The target was a DUF1090 family protein from Enterobacteriaceae: MKRFLFILSTAFIFNTSFAAAPLPKDVQDFRNLAEECEHFAGEQDSDLDEQRQKELDASLQATCGKAVVQLKTLREKYKNDTALMKVINAYDF

The starting binder was a nanobody, numbered sequentially along its chain: QLQLVESGGGLVQAGGSMRLSCAASRNVLLYYVGWHRQAPGKQRELVAKIFLGITDYADSVKGRFTISRDNTKNTVYLQMNSLKVEDTAVYYCAAESAVKGELYWGQGTQVTVSS

In silico complex, binder last:
């Protein structure tokens, strides 16, 4: 009685499927920067002392301010690519 | 869609203080948020604005007015000290997207400074 079957094996294969195709590097760099911007935005607190608020503002300028510049460049570069424009414009800062 | 709701206006004696609030319906981190005012018979003028911790003030209010932001509440404040009769106006909150350029206005709140 041993019907050992096999199994199972196969399974894994597949689902592997598919990672989505990678975004262009400039778009992915923008998303990473936008995520850093959101991280520092989440550290805002009206109770921080003055030096820490100044450091946080500098981080926000370096990430969020830069992200806004990159976004404008990407909108012009990819203006005719509807799918990439949806990704780029998904950040409603 | 961004909505702005002002509060805190009213009547105050010259030399007094008042704080205005502008509550935004969503995150305004990447908006230039500011206050404009319009006195009767005059053009609307910028009073103060803030973006990422950078502030700018009209000369007529420097040293007396302070703009500040609390992003955890999506709210921008205007602290007005040493008020003068000429500060009497309707004060409007405005937000302009740094990303999209869209400009939104609140309904305005009256500030009246009596002598």
């Amino acid at each position: 009685m041993k019907r050992f079957l096999f199994i199972l094996s196969t399974a894994f294969i597949f689902n592997t499927s598919f990672a989505a195709a990678p975004l262009p590097k400039d778009v992915q760099d923008f998303r990473n920067l936008a995520e850093e911007c959101e991280h520092f935005a989440g550290e805002q607190d009206s109770d921080l002392d003055e030096q820490r608020q100044k450091e946080l503002d500098a981080s926000l300028q370096a990430t969020c301010g830069k992200a806004v510049v990159q976004l404008k460049t990407l909108r012009e570069k990819y203006k005719n690519d509807t799918a990439l424009m949806k990704v780029i414009n998904a950040y409603d800062f | 869609q961004l909505q702005l709701v002002e509060s805190g206006g009213g009547l105050v004696q010259a030399g007094g203080s008042m704080r205005l609030s502008c509550a935004a319906s969503r995150n305004v981190l990447l908006y230039y948020v500011g206050w404009h005012r319009q006195a009767p018979g005059k053009q609307r003028e910028l009073v103060a604005k803030i973006f990422l911790g950078i502030t700018d003030y009209a000369d007529s209010v420097k040293g007396r007015f302070t703009i500040s932001r609390d992003n955890t509440k999506n709210t921008v404040y205007l602290q007005m000290n040493s008020l003068k009769v000429e500060d009497t106006a309707v004060y409007y909150c405005a937000a302009e997207s740094a990303v999209k350029g869209e400009l939104y206005w609140g309904q305005g709140t009256q500030v009246t400074v009596s002598s």

All structures described here, and all gains and losses in binding, were computed rather than measured.

## Mutant 1

L30V, Y31V and L52Y together were expected to weaken binding greatly, so the starting design remained the current lead. In its CDR1 loop, Leu30 rested against target Cys64, Val68 and Phe93, while Tyr31 grazed Asp92 and Phe93. In CDR2, Leu52 lay against target Leu60, Gln61 and Cys64, its backbone hydrogen-bonding to Gln61. The mutant could not be placed reliably, but reshaping both leucines may have spoiled their fit.

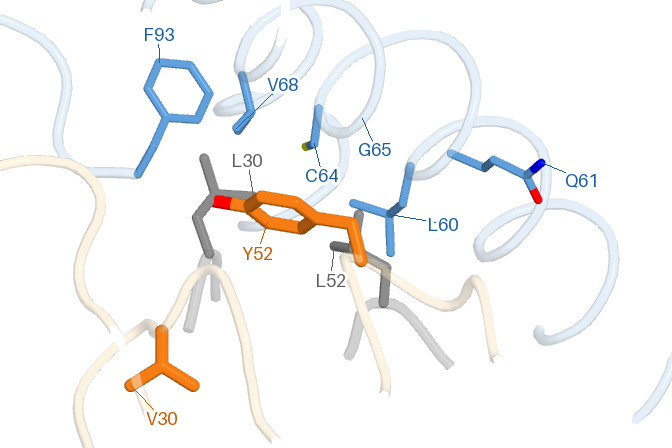
L52Y and L30V near target Leu60, Gln61, Cys64, Val68 and Phe93, with old side chains gray, new ones orange and target residues blue. Only one of the repeated predictions is pictured each time, with dashes for its possible hydrogen bonds; a bond that most other predictions lack is treated as absent in the text.

## Mutant 2

Against the current lead, the R26E, N27D, L30D mutant lost heavily on predicted affinity. Binder Arg26 had brushed target Asp92, and Asn27 had brushed Phe93. No dependable complex emerged. The added carboxylates may have repelled Asp92, and charge at position 30 would be costly to bury against nonpolar residues.

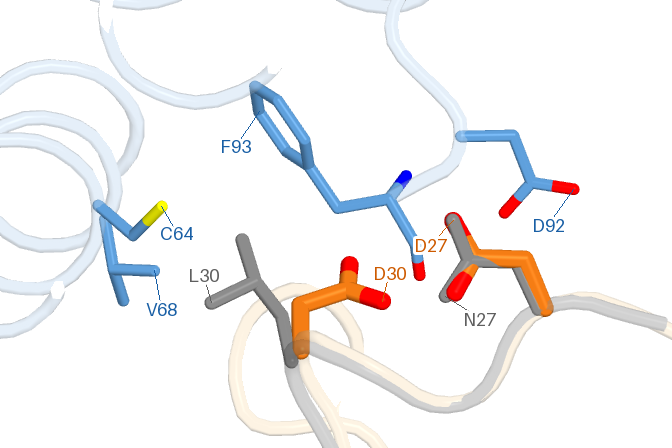
L30D and N27D, overlaid on the lead's pose, near target Val68, Asp92 and Phe93.

## Mutant 3

L52I with K100N was predicted to leave the nanobody binding less tightly. Lys100, in CDR3, had formed a salt bridge with target Asp92, which neutral asparagine cannot do. Isoleucine branches nearer the backbone than leucine and may have fitted the target helix less well, though the new contacts were uncertain.

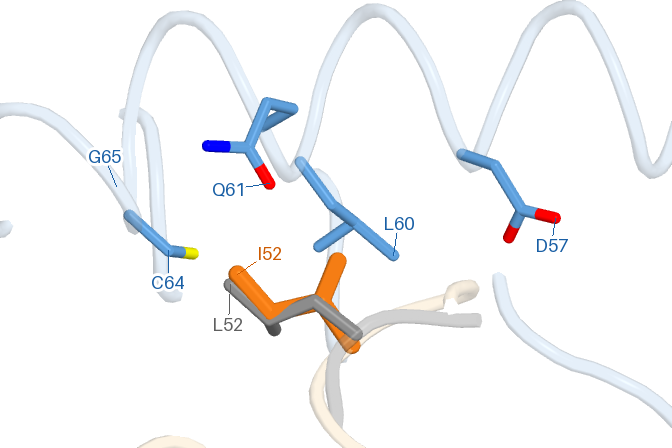
L52I near target Leu60, Gln61 and Cys64.

## Mutant 4

Adding A98R and V99I made modelled binding far weaker. The backbones of binder Ala98 and Val99 had hydrogen-bonded to target Lys72 and Arg75, respectively, and the valine had nestled against Val68, Leu71 and Phe93. The mutant's position was unresolved, but arginine near those positive charges, or extra bulk at 99, could have displaced the loop.

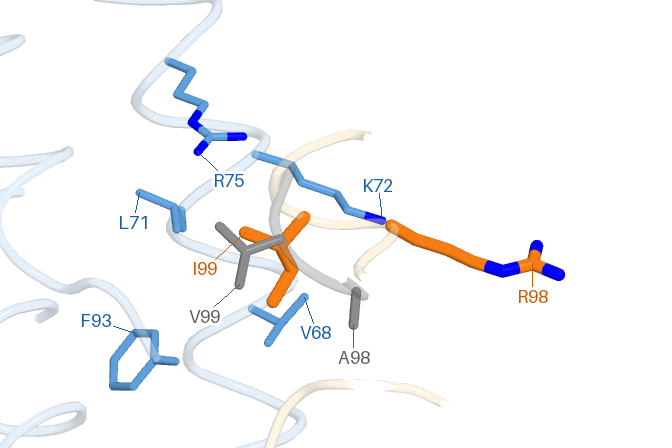
V99I and A98R, overlaid on the lead's pose, near target Leu71, Lys72 and Arg75.

## Mutant 5

L30I, G53T and K100Q were predicted to impair binding severely. They reshaped the binder's Leu30 contact, removed Lys100's salt bridge and added a side chain where Gly53 had skimmed target Asp57. Without a trustworthy structure or single mutants, these effects could not be separated.

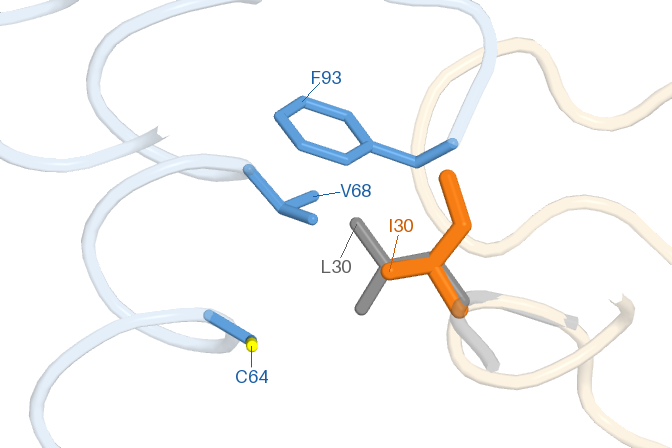
L30I, overlaid on the lead's pose, near target Cys64, Val68 and Phe93.

## Mutant 6

With L30Y and V99Y installed, the nanobody was computed to be a far inferior binder. Its Leu30 and Val99 had shared the hydrophobic surface around target Val68 and Phe93. No clear binding mode emerged, perhaps because the tyrosine rings overcrowded that space.

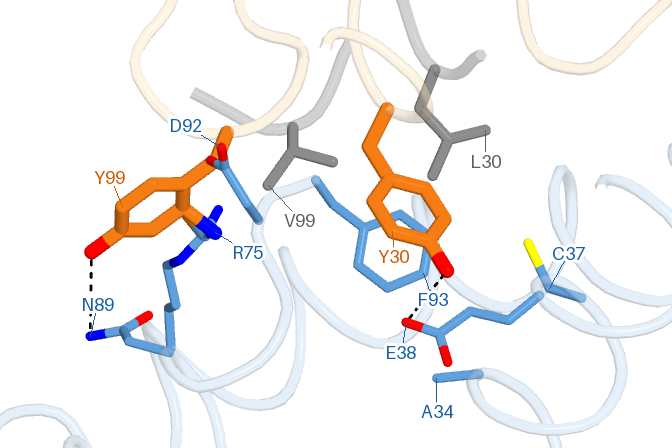
L30Y and V99Y with target Cys37, Glu38, Arg75, Asp92 and Phe93.

## Mutant 7

L29W, L52Y and V99E were expected to weaken binding sharply. Binder Leu29 had lightly touched target Cys37, Ala41 and Cys64. The new arrangement was uncertain, but large rings at 29 and 52 may have crowded Cys64, while glutamate at 99 brought charge to a hydrophobic contact.

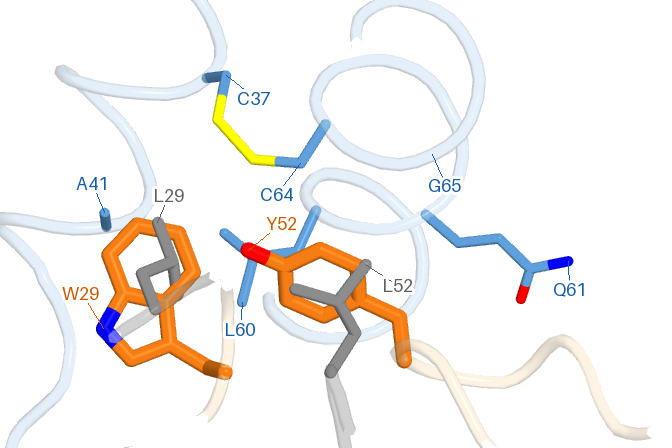
L52Y and L29W with target Cys37, Ala41, Gln61 and Cys64.

## Mutant 8

The Y31M, V99L mutant fell far behind the current lead on predicted affinity. Binder Tyr31 had made only glancing contacts, whereas Val99 had sat against target Val68, Leu71 and Phe93. With no reliable placement the cause stayed open, but keeping the side chains hydrophobic was evidently not enough.

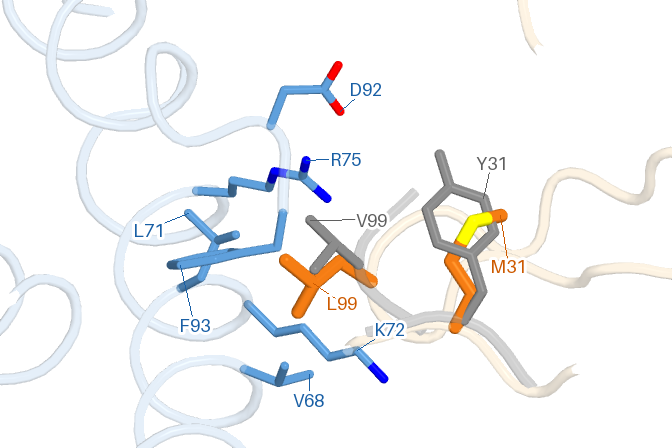
V99L and Y31M, overlaid on the lead's pose, near target Val68, Leu71 and Phe93.

## Mutant 9

L30I, L52I and V99I were predicted to leave the nanobody binding much less tightly. All three original residues had leaned on the target's helical surface between Leu60 and Leu71. The mutant found no convincing fit, suggesting that side-chain shape mattered even among these chemically similar residues.

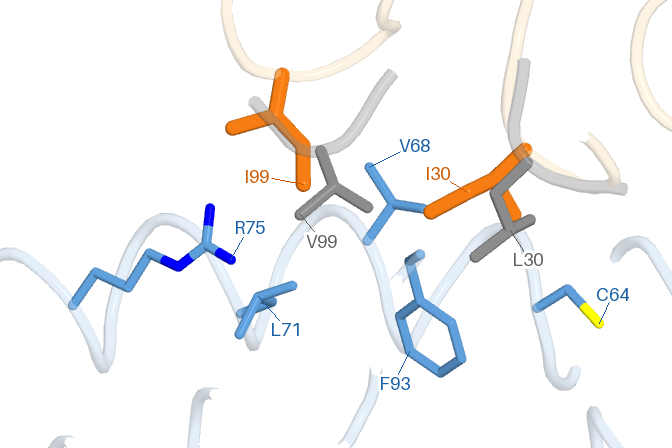
V99I and L30I with target Cys64, Val68, Leu71 and Phe93.

## Mutant 10

Introducing L52F and V99A made computed binding weaker. The new contacts could not be established. Phenylalanine may have been too bulky beside target Leu60 and Gln61, or alanine too short to reach Val68 and Leu71 as valine had.

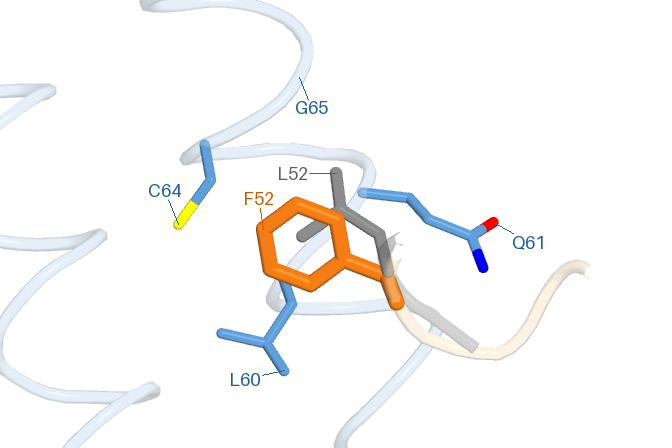
L52F, overlaid on the lead's pose, near target Leu60, Gln61 and Cys64.

## Mutant 11

R26V with L30T was predicted to improve binding, and this mutant became the current lead. Val26 had no stable contact where arginine had brushed target Asp92. The smaller, more polar Thr30 kept contact with target Val68 and Phe93 but gave up Cys64.

Elsewhere, the binder's framework residue Asp70 settled against target Asp45 and hydrogen-bonded to the backbone and side chain of Ser46, while binder Ala98 lost its bond to Lys72. This suggested that the nanobody had shifted to a better seat, although neither mutation could be credited alone.

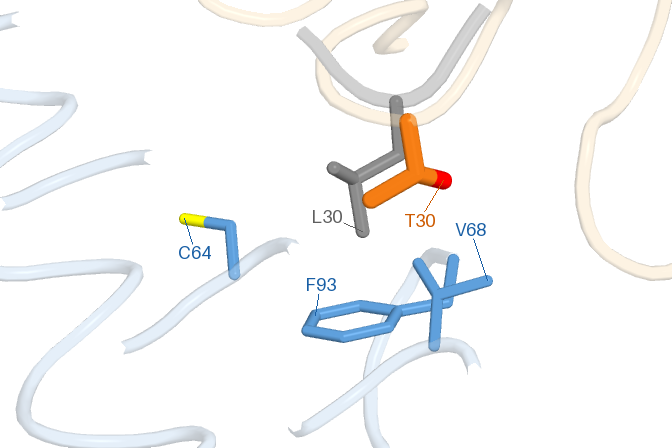
L30T near target Cys64, Val68 and Phe93.

## Mutant 12

With V26R and K100T installed, the nanobody was modelled as a superior binder and took over as the current lead. The restored Arg26 now formed a salt bridge with target Asp92, a plausible source of the gain. Binder Lys100 had already lost its own bridge and merely grazed target Arg75, as Thr100 also did. Removing positive charge beside that arginine may have helped too.

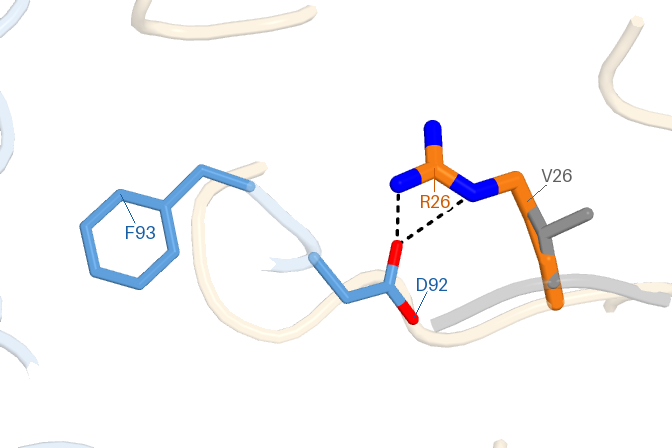
V26R near target Asp92 and Phe93.

## Mutant 13

R26P and L29H were expected to weaken binding greatly. Proline could not maintain Arg26's salt bridge and would restrict the CDR1 backbone. Polar histidine may also have been a poor match for target Cys37, Ala41 and Cys64, against which the lead's Leu29 now rested. The mutant's own contacts were unresolved.

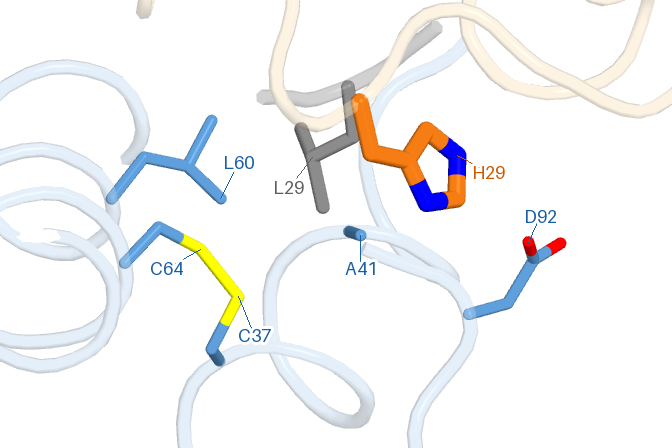
L29H, overlaid on the lead's pose, near target Cys37, Ala41 and Cys64.

## Mutant 14

Against the current lead, the L52I, V99E mutant lost by a wide margin on computed affinity. Binder Leu52 had still lain against target Leu60, Gln61 and Cys64, and Val99 against Val68 and Leu71. No dependable complex emerged, perhaps because of altered branching at 52 or the cost of stripping water from glutamate at 99.

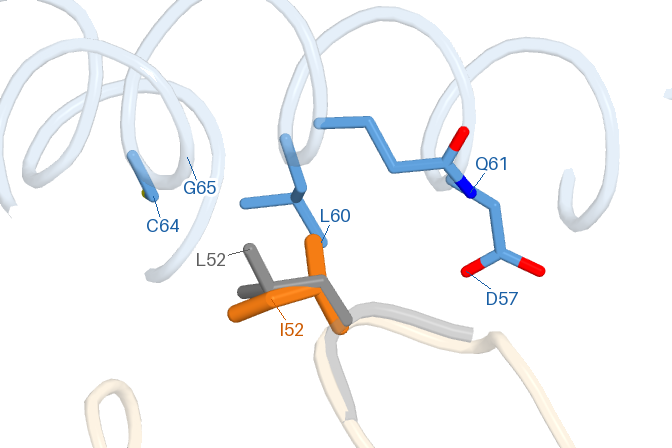
L52I, overlaid on the lead's pose, near target Leu60, Gln61 and Cys64.

## Mutant 15

Y31D, I54V and V99F were predicted to impair binding severely. They introduced charge where binder Tyr31 had skimmed target Phe93, shortened the Ile54 side chain that had met target Gln61, and enlarged position 99. Any of these could have hurt, and the mutant's placement was too uncertain to tell which.

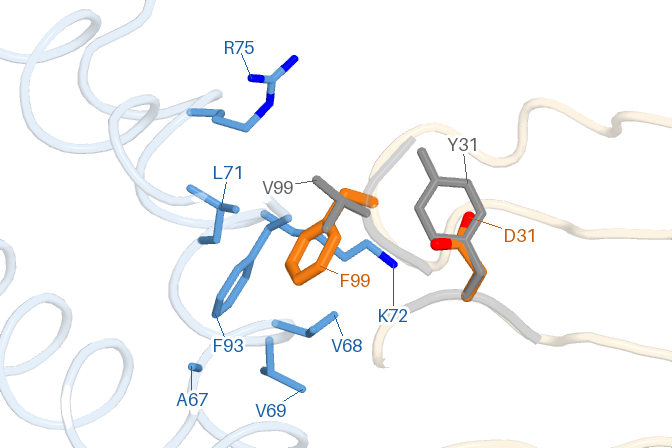
V99F and Y31D, overlaid on the lead's pose, near target Val68, Leu71 and Phe93.

## Mutant 16

Adding T30L, Y31I and T55P made modelled binding far weaker. Binder Thr30 had rested on target Val68 and Phe93, Tyr31 had been marginal, and Thr55 had made no lasting contact. No reliable structure explained the loss. Leucine may no longer have suited the shifted interface, or proline may have distorted CDR2.

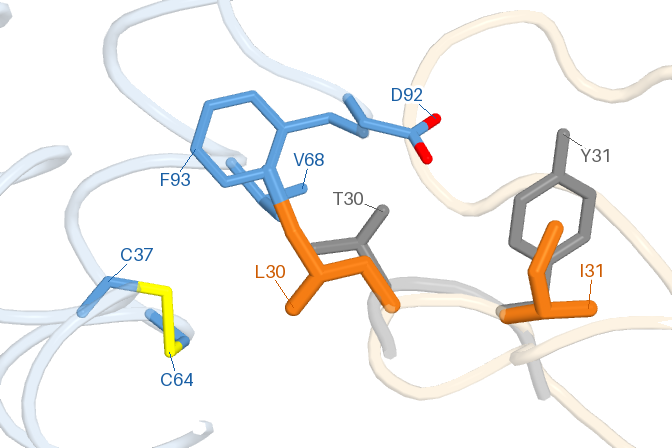
T30L and Y31I with target Cys64, Val68 and Phe93.

## Mutant 17

N27R, L29I and Y31F were predicted to improve binding, and all three were carried forward. Where binder Asn27 had only brushed target Asp92, Arg27 lay against it and formed a salt bridge with target Glu38. Ile29 kept only the Ala41 contact among those leucine had made, and Phe31 grazed target Phe93 as tyrosine had. The new charge pair was the likeliest benefit, though N27R was not tested alone.

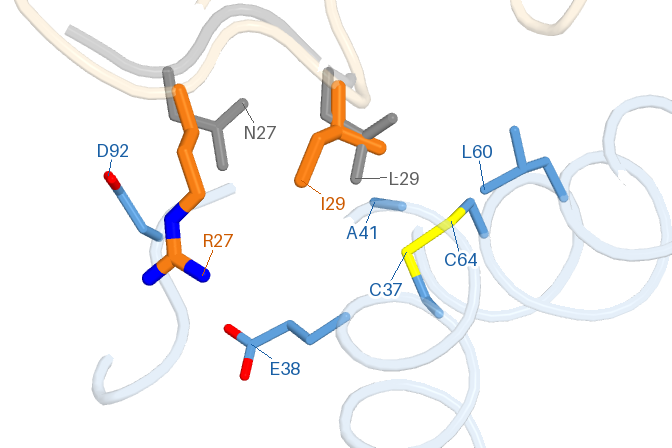
L29I and N27R near target Glu38, Ala41 and Asp92.

## The final design

Mutant 17 ranked best overall, far above the start in predicted binding, and its interface was modelled with confidence. It differed from the start by N27R, L29I, L30T, Y31F and K100T.

Its sequence was: QLQLVESGGGLVQAGGSMRLSCAASRRVITFYVGWHRQAPGKQRELVAKIFLGITDYADSVKGRFTISRDNTKNTVYLQMNSLKVEDTAVYYCAAESAVTGELYWGQGTQVTVSS

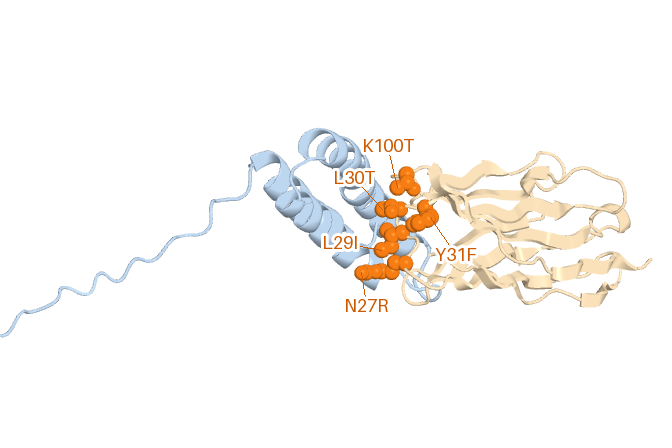
The final complex, with the target pale blue, the binder pale orange and side chains that differ from the start as orange spheres.

The predictions favored a binder with modestly sized, mostly aliphatic side chains against the target's helices: Ile29 on Ala41, Thr30 on Val68 and the nearby loop residue Phe93, Leu52 on Leu60, Gln61 and Cys64, Ile54 on Gln61, and Val99 on Val68 and Leu71. Around this core, they favored arginines at binder positions 26 and 27, paired with target Asp92 and Glu38. The polar framework residues Asp70, Asn71 and Thr72 added hydrogen bonds to the target's Gln44 to Ser46 loop, even though Asp70 lay near the like-charged Asp45.

The predictions disfavored mutants with aromatic rings at binder positions 29, 30, 52 or 99, acidic residues in CDR1 or at 99, or proline at 26 or 55. Every mutant that replaced Leu52 or Val99 ranked lower, even when the replacement was conservative. Because mutations always came in groups, these were trends across combinations, but they favored leaving both residues in place.